# Designing a minibinder against an NTF2 family protein

A phenylalanine in a loop, with an arginine next to it, marks one end of this site on a nuclear transport factor 2 (NTF2) family protein from Hyphomicrobiales. The rest is mostly strands, where leucines and an isoleucine lie among polar residues. A 91-residue minibinder meets this surface with its helices 3 and 4. All structures are models, so read every effect on binding as a prediction.

Target sequence: MQTDDTIEMSKNIPADLPNVIRNFVLRTNAGDSAGVLECFTSDAILSDGDQKYQGRAELAAWDRNDNVGVQSQLTITTWAVFFRGYRIAVKVAGNGFTGTGEMNFQLLDGKIALLSISEANVN

Starting binder: SFLEELMKLLEQLKEAAEKGEDEASVELLERLLEVASKQNNGISRIIVEIIRELLDQAQNGDDEYRRDLEDFIEFLKALISILKWREQKSQ

Folding the sequences together gives this model.
Amino acid sequence: MQTDDTIEMSKNIPADLPNVIRNFVLRTNAGDSAGVLECFTSDAILSDGDQKYQGRAELAAWDRNDNVGVQSQLTITTWAVFFRGYRIAVKVAGNGFTGTGEMNFQLLDGKIALLSISEANVN
Amino acid sequence: SFLEELMKLLEQLKEAAEKGEDEASVELLERLLEVASKQNNGISRIIVEIIRELLDQAQNGDDEYRRDLEDFIEFLKALISILKWREQKSQ
């Protein structure tokens, strides 16, 4: 049952974003780790601050340690096209990182080939 | 190596962009496209697709070219960091 505006904003994910990006957010918020990993290409690279991950096993560890496993809830606040990719501002809540950040998605063949995550300015 | 060529071309591209030399930056983008096209991995495919879009913008006289070129240069710096990490990991 919905109890706050974050859930409704997640349901209002912009329709003109690619399905894979929409699914990444929806599946993260649903706690669906297998579904989150299916959004990535098999050799995808994820950069989260100074930490980098490549391939299914390392992405699963990232998901467990820093994403679904810490009950992350993502709300898209704004987005823009960046070449063939998407720059998405997100509000993050959960038992891990809480705050705002930016996710930069680059897609190949309808899947995430590169995801760069940065936090909002420290100042 | 691919990383060394990428870094060299990035430095030249930064200089051309700072000077507003659109023809020079286009030529450097074409060289970078050729270097990246010889690779067979997801990162090089991303670079190739972005460069193709930039070259199309330049050909069409798109007002966004210079701004998007500057954004690409910053993106490429981040990609170089990832590529350095990947080379170290392959040991």

Changes are always to the binder. Each trial is built on and compared with the reference, the best design so far, which is initially the starting binder.

## Helix 3 and the loops around it

Trial 1, I50->L, gives a poorer predicted binder. In the reference, I50 of helix 3 rests against the target's loop phenylalanine, F83. The leucine variant cannot be placed reliably on the target, so its contacts are unknown. The two side chains are equal in size and similarly hydrophobic, which suggests that shape matters here.

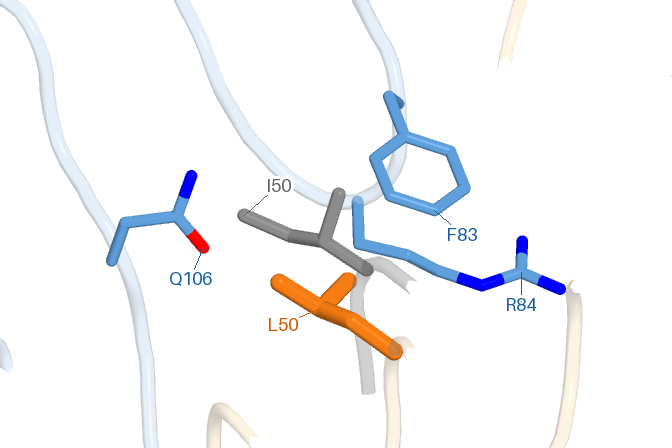
I50->L beside target F83, R84 and Q106, with the old side chain in gray, the new one in orange and target residues in blue. Here and below, any dashes link polar atoms that lie close in one sampled model; the description keeps to bonds found in a majority of the models.

In trial 2, E49->W + E53->L is predicted to be severely damaging. Binder E49 forms a salt bridge with target R84, and E53 lies against target F83. With both replaced, the model finds no dependable binding position. Removing two acids beside an arginine is a plausible cause, but the effects of the two changes cannot be separated.

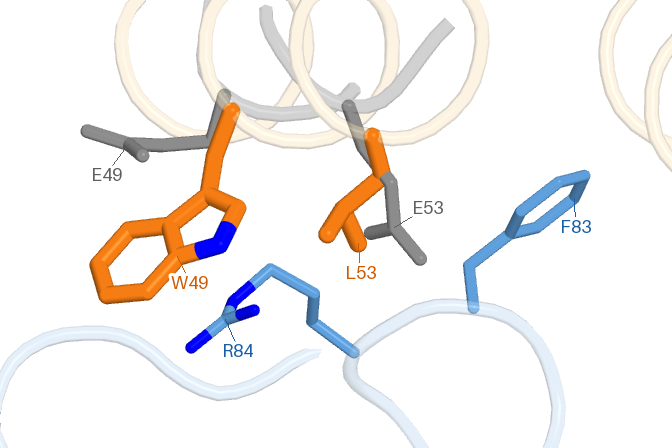
E49->W + E53->L near target F83 and R84.

Trial 3 makes N41->D, and predicted binding is improved. Position 41 is in the binder loop leading into helix 3, and neither side chain keeps a steady contact with the target. Elsewhere, binder I82 gains a contact with target L114. Aspartate often stabilizes the start of a helix, so the benefit may be indirect. This design becomes the reference.

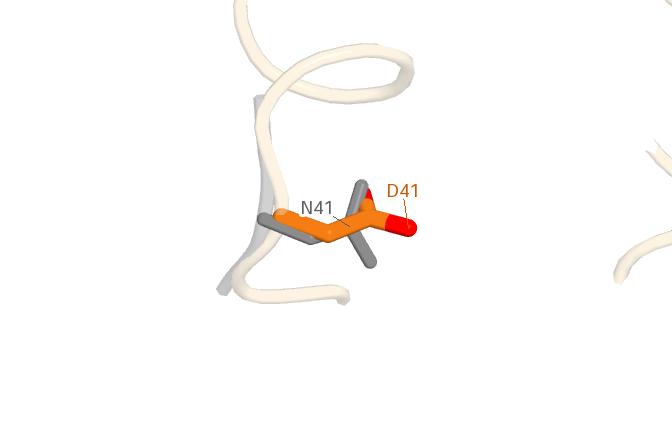
N41->D, with no target residue near enough to be drawn.

## The strand surface and its edges

With I82->Y in trial 4, predicted binding is sharply reduced. Binder I82, in helix 4, sits among target I45, K52 and L114, and the variant has no reliable pose. A tyrosine ring with its polar hydroxyl is probably too bulky for a space that suits a compact aliphatic group.

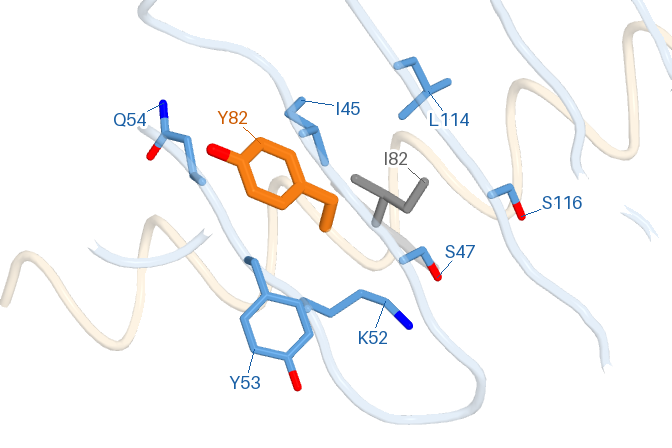
I82->Y amid target I45, S47, K52 and L114.

The change in trial 5, R45->L, is predicted to be damaging. This helix 3 arginine lies along target L108 and forms a salt bridge with target D109. Leucine keeps the first contact but cannot make the second. A purely hydrophobic group seems a poor match for a position beside an acidic loop.

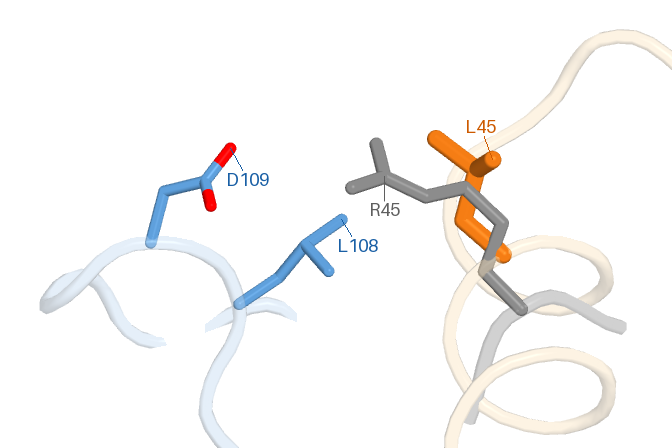
R45->L next to target L108 and D109.

Trial 6, W85->E, yields a much poorer predicted binder. The tryptophan in helix 4 spreads across target I45, K52, Y53 and Q54, whereas the glutamate variant settles into no trustworthy pose. Glutamate could in principle pair with that lysine, but it offers little of the ring's broad nonpolar surface.

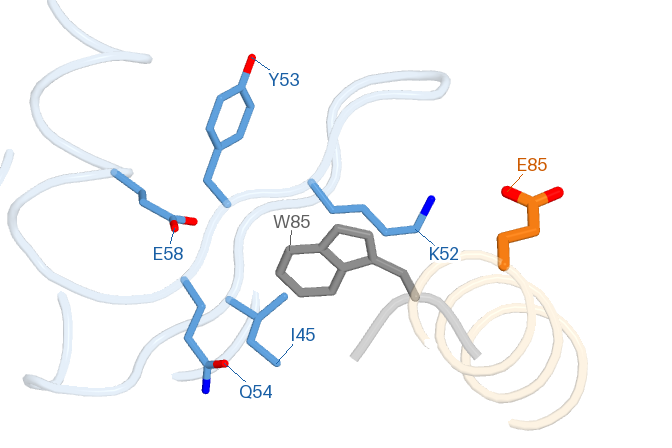
W85->E, laid onto the reference's pose, with target I45, K52, Y53, Q54 and E58.

Predicted binding is reduced by L54->A in trial 7. Binder L54, in helix 3, leans on target F83, which alanine only grazes. Helix 4 contacts also change: binder F75 loses target L114, L79 gains it, and R86 gains target Q54. The smaller residue may leave F83 less covered or alter how the binder's helices sit together.

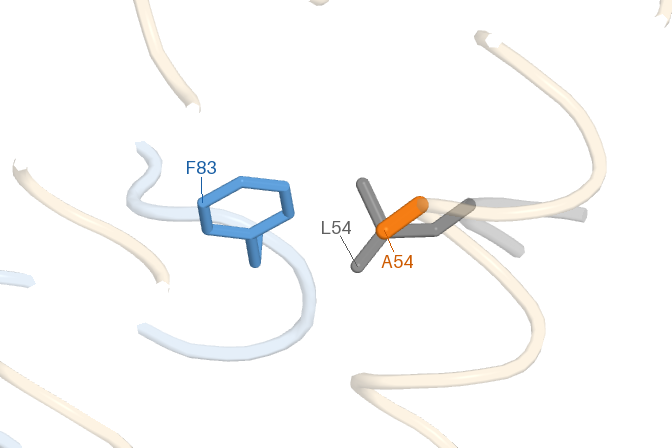
L54->A beside target F83.

L79->V, in trial 8, is a poorer predicted binder. In the reference, this helix 4 leucine makes only glancing contact with target L114, and valine has no steady target contact. So small a loss may not be the whole explanation, since valine also tends to be less favorable in helices.

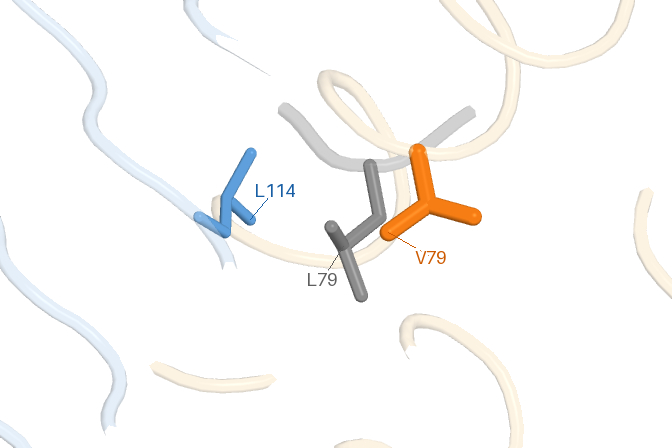
L79->V near target L114.

## The F83 and R84 loop

Trial 9 introduces E53->D, which is predicted to be advantageous. The glutamate lies against target F83, while the shorter aspartate forms a salt bridge with target R84. Binder F75 gains a contact with F83 as L54 and D68 lose theirs, and binder I46 loses target Q106. The charge is the same, so the gain probably comes from where the carboxylate is held. D53 joins D41 in the reference.

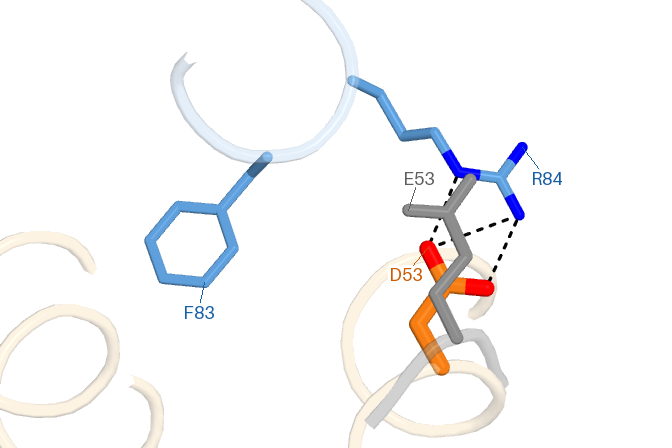
E53->D with target F83 and R84.

In trial 10, R45->Q + I50->Y leaves predicted binding essentially unchanged. Glutamine stays against target L108 but gives up the salt bridge to target D109. Tyrosine keeps target F83 and extends to R84. Around this loop, binder D53 gains contacts while E49, D71 and F72 lose some. Gains and losses may cancel, though neither change is tested alone. The reference keeps R45 and I50.

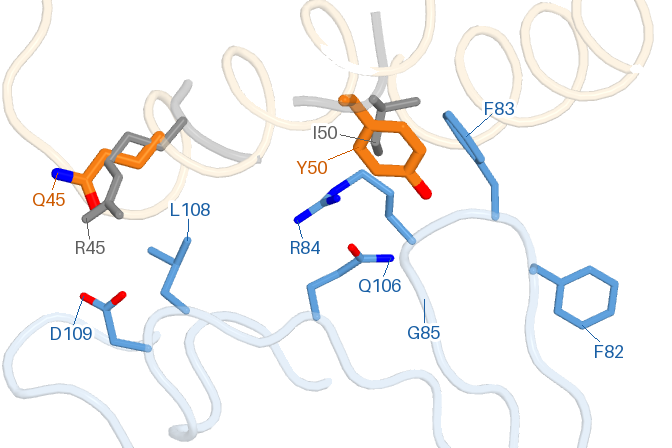
R45->Q + I50->Y with target F83, R84, L108 and D109.

## The strand residues I45, K52 and L114

Trial 11 applies W85->E to the reference that now carries D53, and the change is predicted to be highly damaging. This time there is a pose to inspect. Of the tryptophan's target partners, I45, K52, Y53 and Q54, glutamate retains only K52, with no salt bridge. Binder I46 and I82 also lose target L108 and L114, respectively. New contacts, including a hydrogen bond from binder R86 to target Q54, apparently do not compensate.

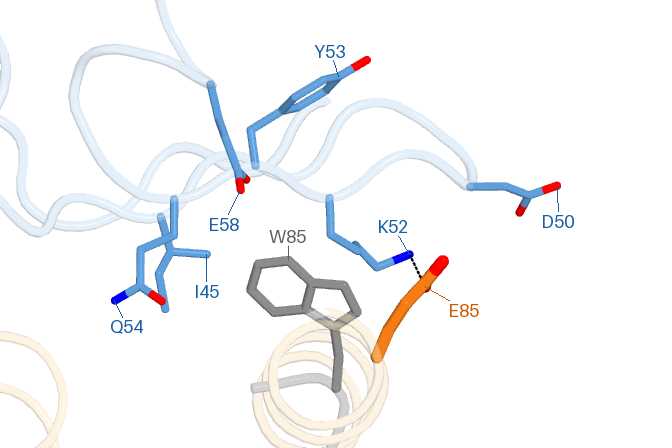
W85->E facing target I45, K52, Y53 and Q54.

I43->F in trial 12 makes a far poorer predicted binder. At this helix 3 position, both side chains touch target I45 and L114. However, binder F75 loses target F83 and I82 loses L114, while binder D71 gains target F82 and a salt bridge to target R87. The larger ring may push the binder into a less favorable seating, even though its own partners stay the same.

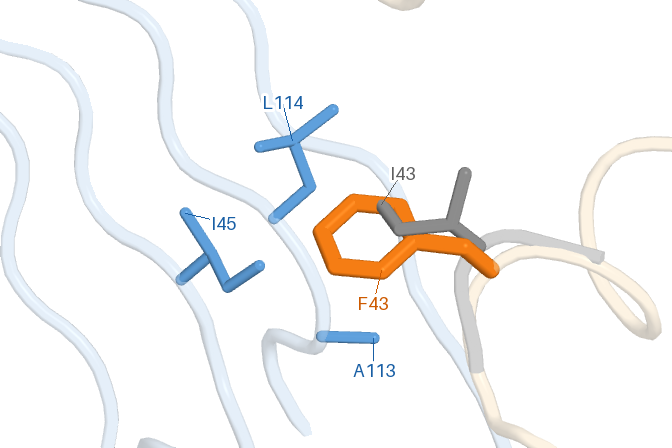
I43->F against target I45, A113 and L114.

After W85->Y in trial 13, predicted binding is greatly reduced. Tyrosine holds none of the tryptophan's contacts with target I45, K52, Y53 and Q54. Binder R86 picks up Q54, but I46 and I82 again lose target L108 and L114. An aromatic ring alone does not appear to be enough.

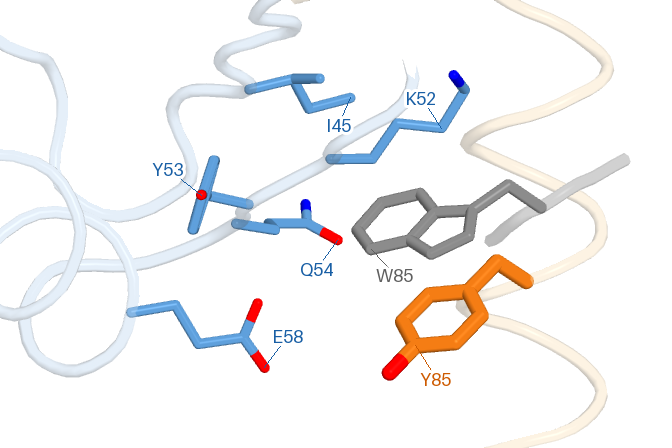
W85->Y near target I45, K52, Y53 and Q54.

Trial 14, W85->F, is also predicted to be severely damaging. Phenylalanine reaches only target K52, and the one gain elsewhere is between binder I46 and target Q106. This ring has no hydroxyl, so polarity is unlikely to be the whole problem with tyrosine. All three replacements point to a need for the size and shape of tryptophan's double ring.

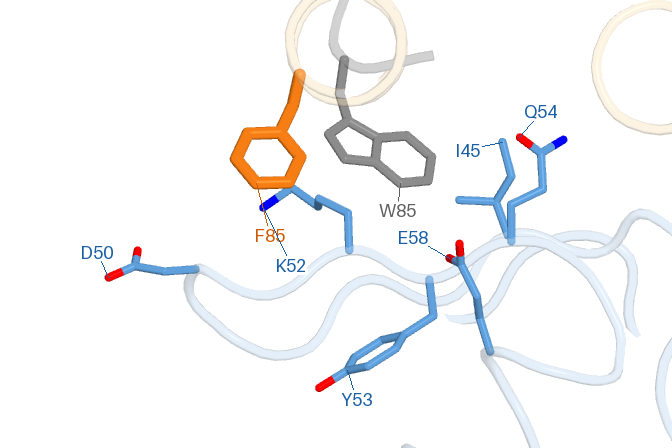
W85->F near target I45, K52, Y53 and Q54.

Trial 15 combines I46->V + R86->L and gives a better predicted binder. In helix 3, valine keeps the isoleucine's contact with target L108. In helix 4, the arginine only brushes target I45 and Q54, whereas leucine settles against I45, K52, Y53 and Q54. Binder W85 gains a hydrogen bond to the backbone of target D50, and binder I82 trades target I45 and L114 for S47. Binder D53 adds contact with target R84, while F75 loses target F82.

Leucine plausibly suits this patch because it adds nonpolar surface and removes a positive charge near K52, but this trial cannot divide the credit. Both changes are carried forward.

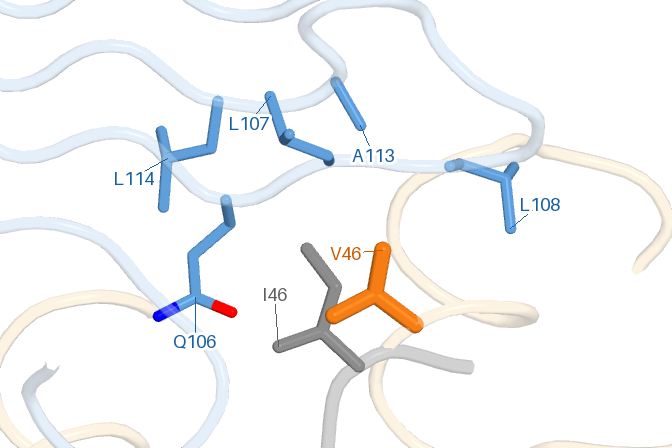
I46->V, one of the two changes, with target Q106, L108, A113 and L114.

## Around L108, A113 and F82

In trial 16, G42->S is predicted to be advantageous. Glycine at the start of helix 3 offers only a backbone hydrogen bond to target D43. Serine keeps it, adds side-chain hydrogen bonds to target T41 and D43, and nestles against T41 and A113. Binder F75 regains target F82, while D53 loses some contact with target R84. A small hydroxyl group appears well matched to this polar loop, and S42 enters the reference.

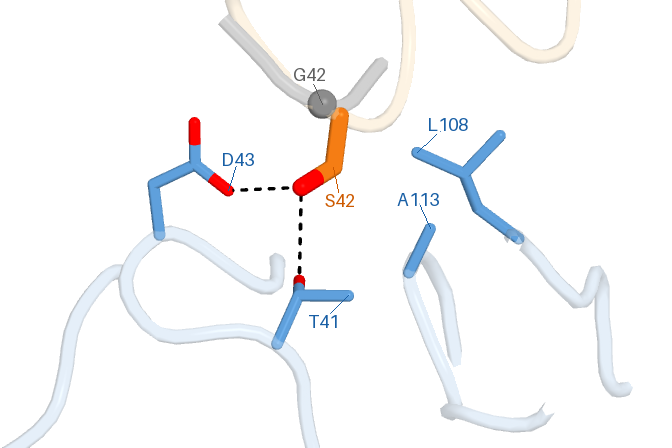
G42->S with target T41, D43, L108 and A113.

V46->A, in trial 17, is predicted to be tolerated, with no clear gain or loss. Valine rests on target L108, while alanine just skims L107 and L108. Binder I50 gains target R84, S42 loses target A113, and binder E49 comes close to the like-charged target D109. Extensive contact from position 46 seems dispensable. The reference keeps valine.

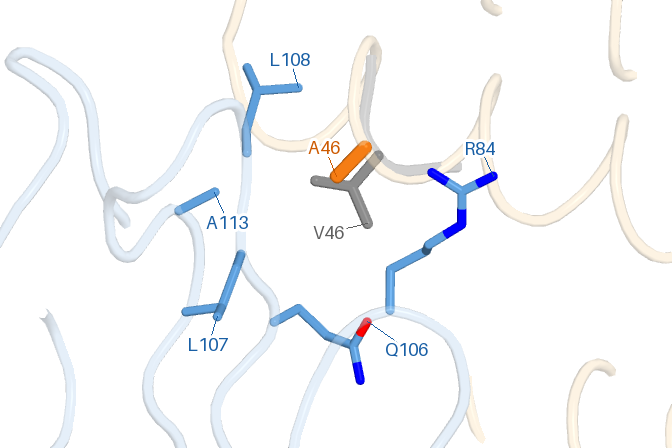
V46->A near target Q106, L107, L108 and A113.

Predicted binding is about the same with D68->N + D71->N in trial 18. Both positions are in helix 4. Position 68 stays at the fringe of target F83, position 71 keeps F83 but loses target F82, and binder F75 gains F83. Neither aspartate forms a salt bridge with the target in the reference, which may explain why their charges can be removed together. The pair is not carried forward.

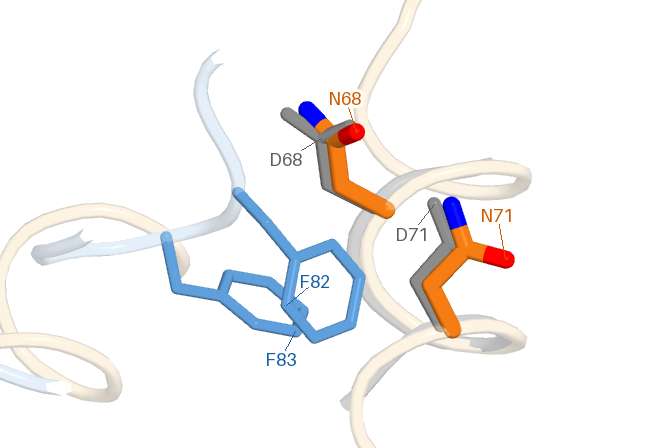
D68->N + D71->N beside target F82 and F83.

Trial 19, V46->I, restores the original residue and gives a poorer predicted binder. Isoleucine touches target Q106 and A113 as well as L108, but binder S42 loses A113. The extra methyl group may crowd this corner. Alanine also costs S42 that contact without a penalty, so bulk is a likelier cause than the lost contact itself. With S42 and L86 present, the predictions favor valine over isoleucine, and valine stays.

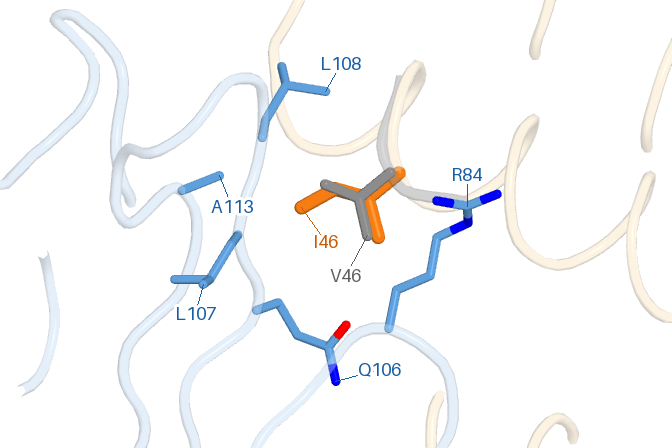
V46->I near target Q106, L108 and A113.

## What the target wants from a binder

The best design comes from trial 16 and carries N41->D + G42->S + I46->V + E53->D + R86->L. It is a far better predicted binder than the starting design, and its interface is modeled with confidence.

Final binder: SFLEELMKLLEQLKEAAEKGEDEASVELLERLLEVASKQNDSISRVIVEIIRDLLDQAQNGDDEYRRDLEDFIEFLKALISILKWLEQKSQ

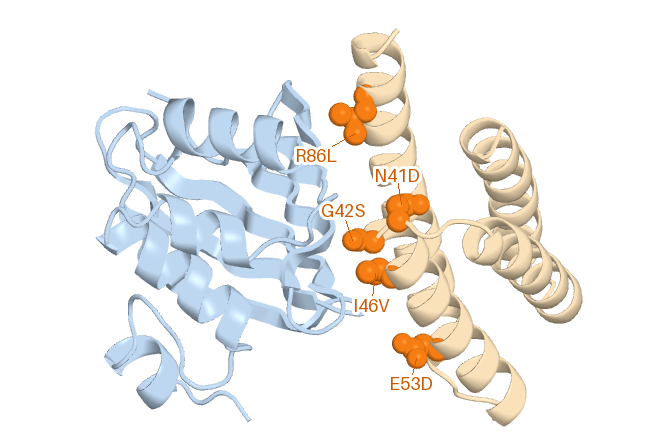
The whole final complex, with the target in pale blue, the binder in pale orange and side chains that differ from the start as orange spheres.

Across the target's strands, the predictions favor closely fitted hydrophobic side chains. Binder W85 tolerates none of the replacements tried, and in the final model it lies against target Q51 and K52 and hydrogen-bonds to the backbone of D50. Binder L86 covers target I45 and K52 through Q54, although its benefit is never isolated. Binder positions 43 and 82 favor isoleucine over the aromatics tried, and position 46 favors valine or alanine. Binder F75 spans target F82, Q106 and L114 but is untested.

At the edges, the predictions favor polar partners: binder S42 for target T41 and D43, and binder D53, alongside E49, for target R84. Binder R45 pairs with target D109, though glutamine is tolerated together with Y50. The untested binder K89 pairs with target E58. Binder I50, D71 and F72 surround target F83, and D41 seems to help without touching the target.

The changes to avoid, on these predictions, are smaller residues at binder positions 54, 79 and 85, extra bulk at 43, 46 and 82, leucine at 45 or 50, and replacing both acids at 49 and 53 with hydrophobic residues.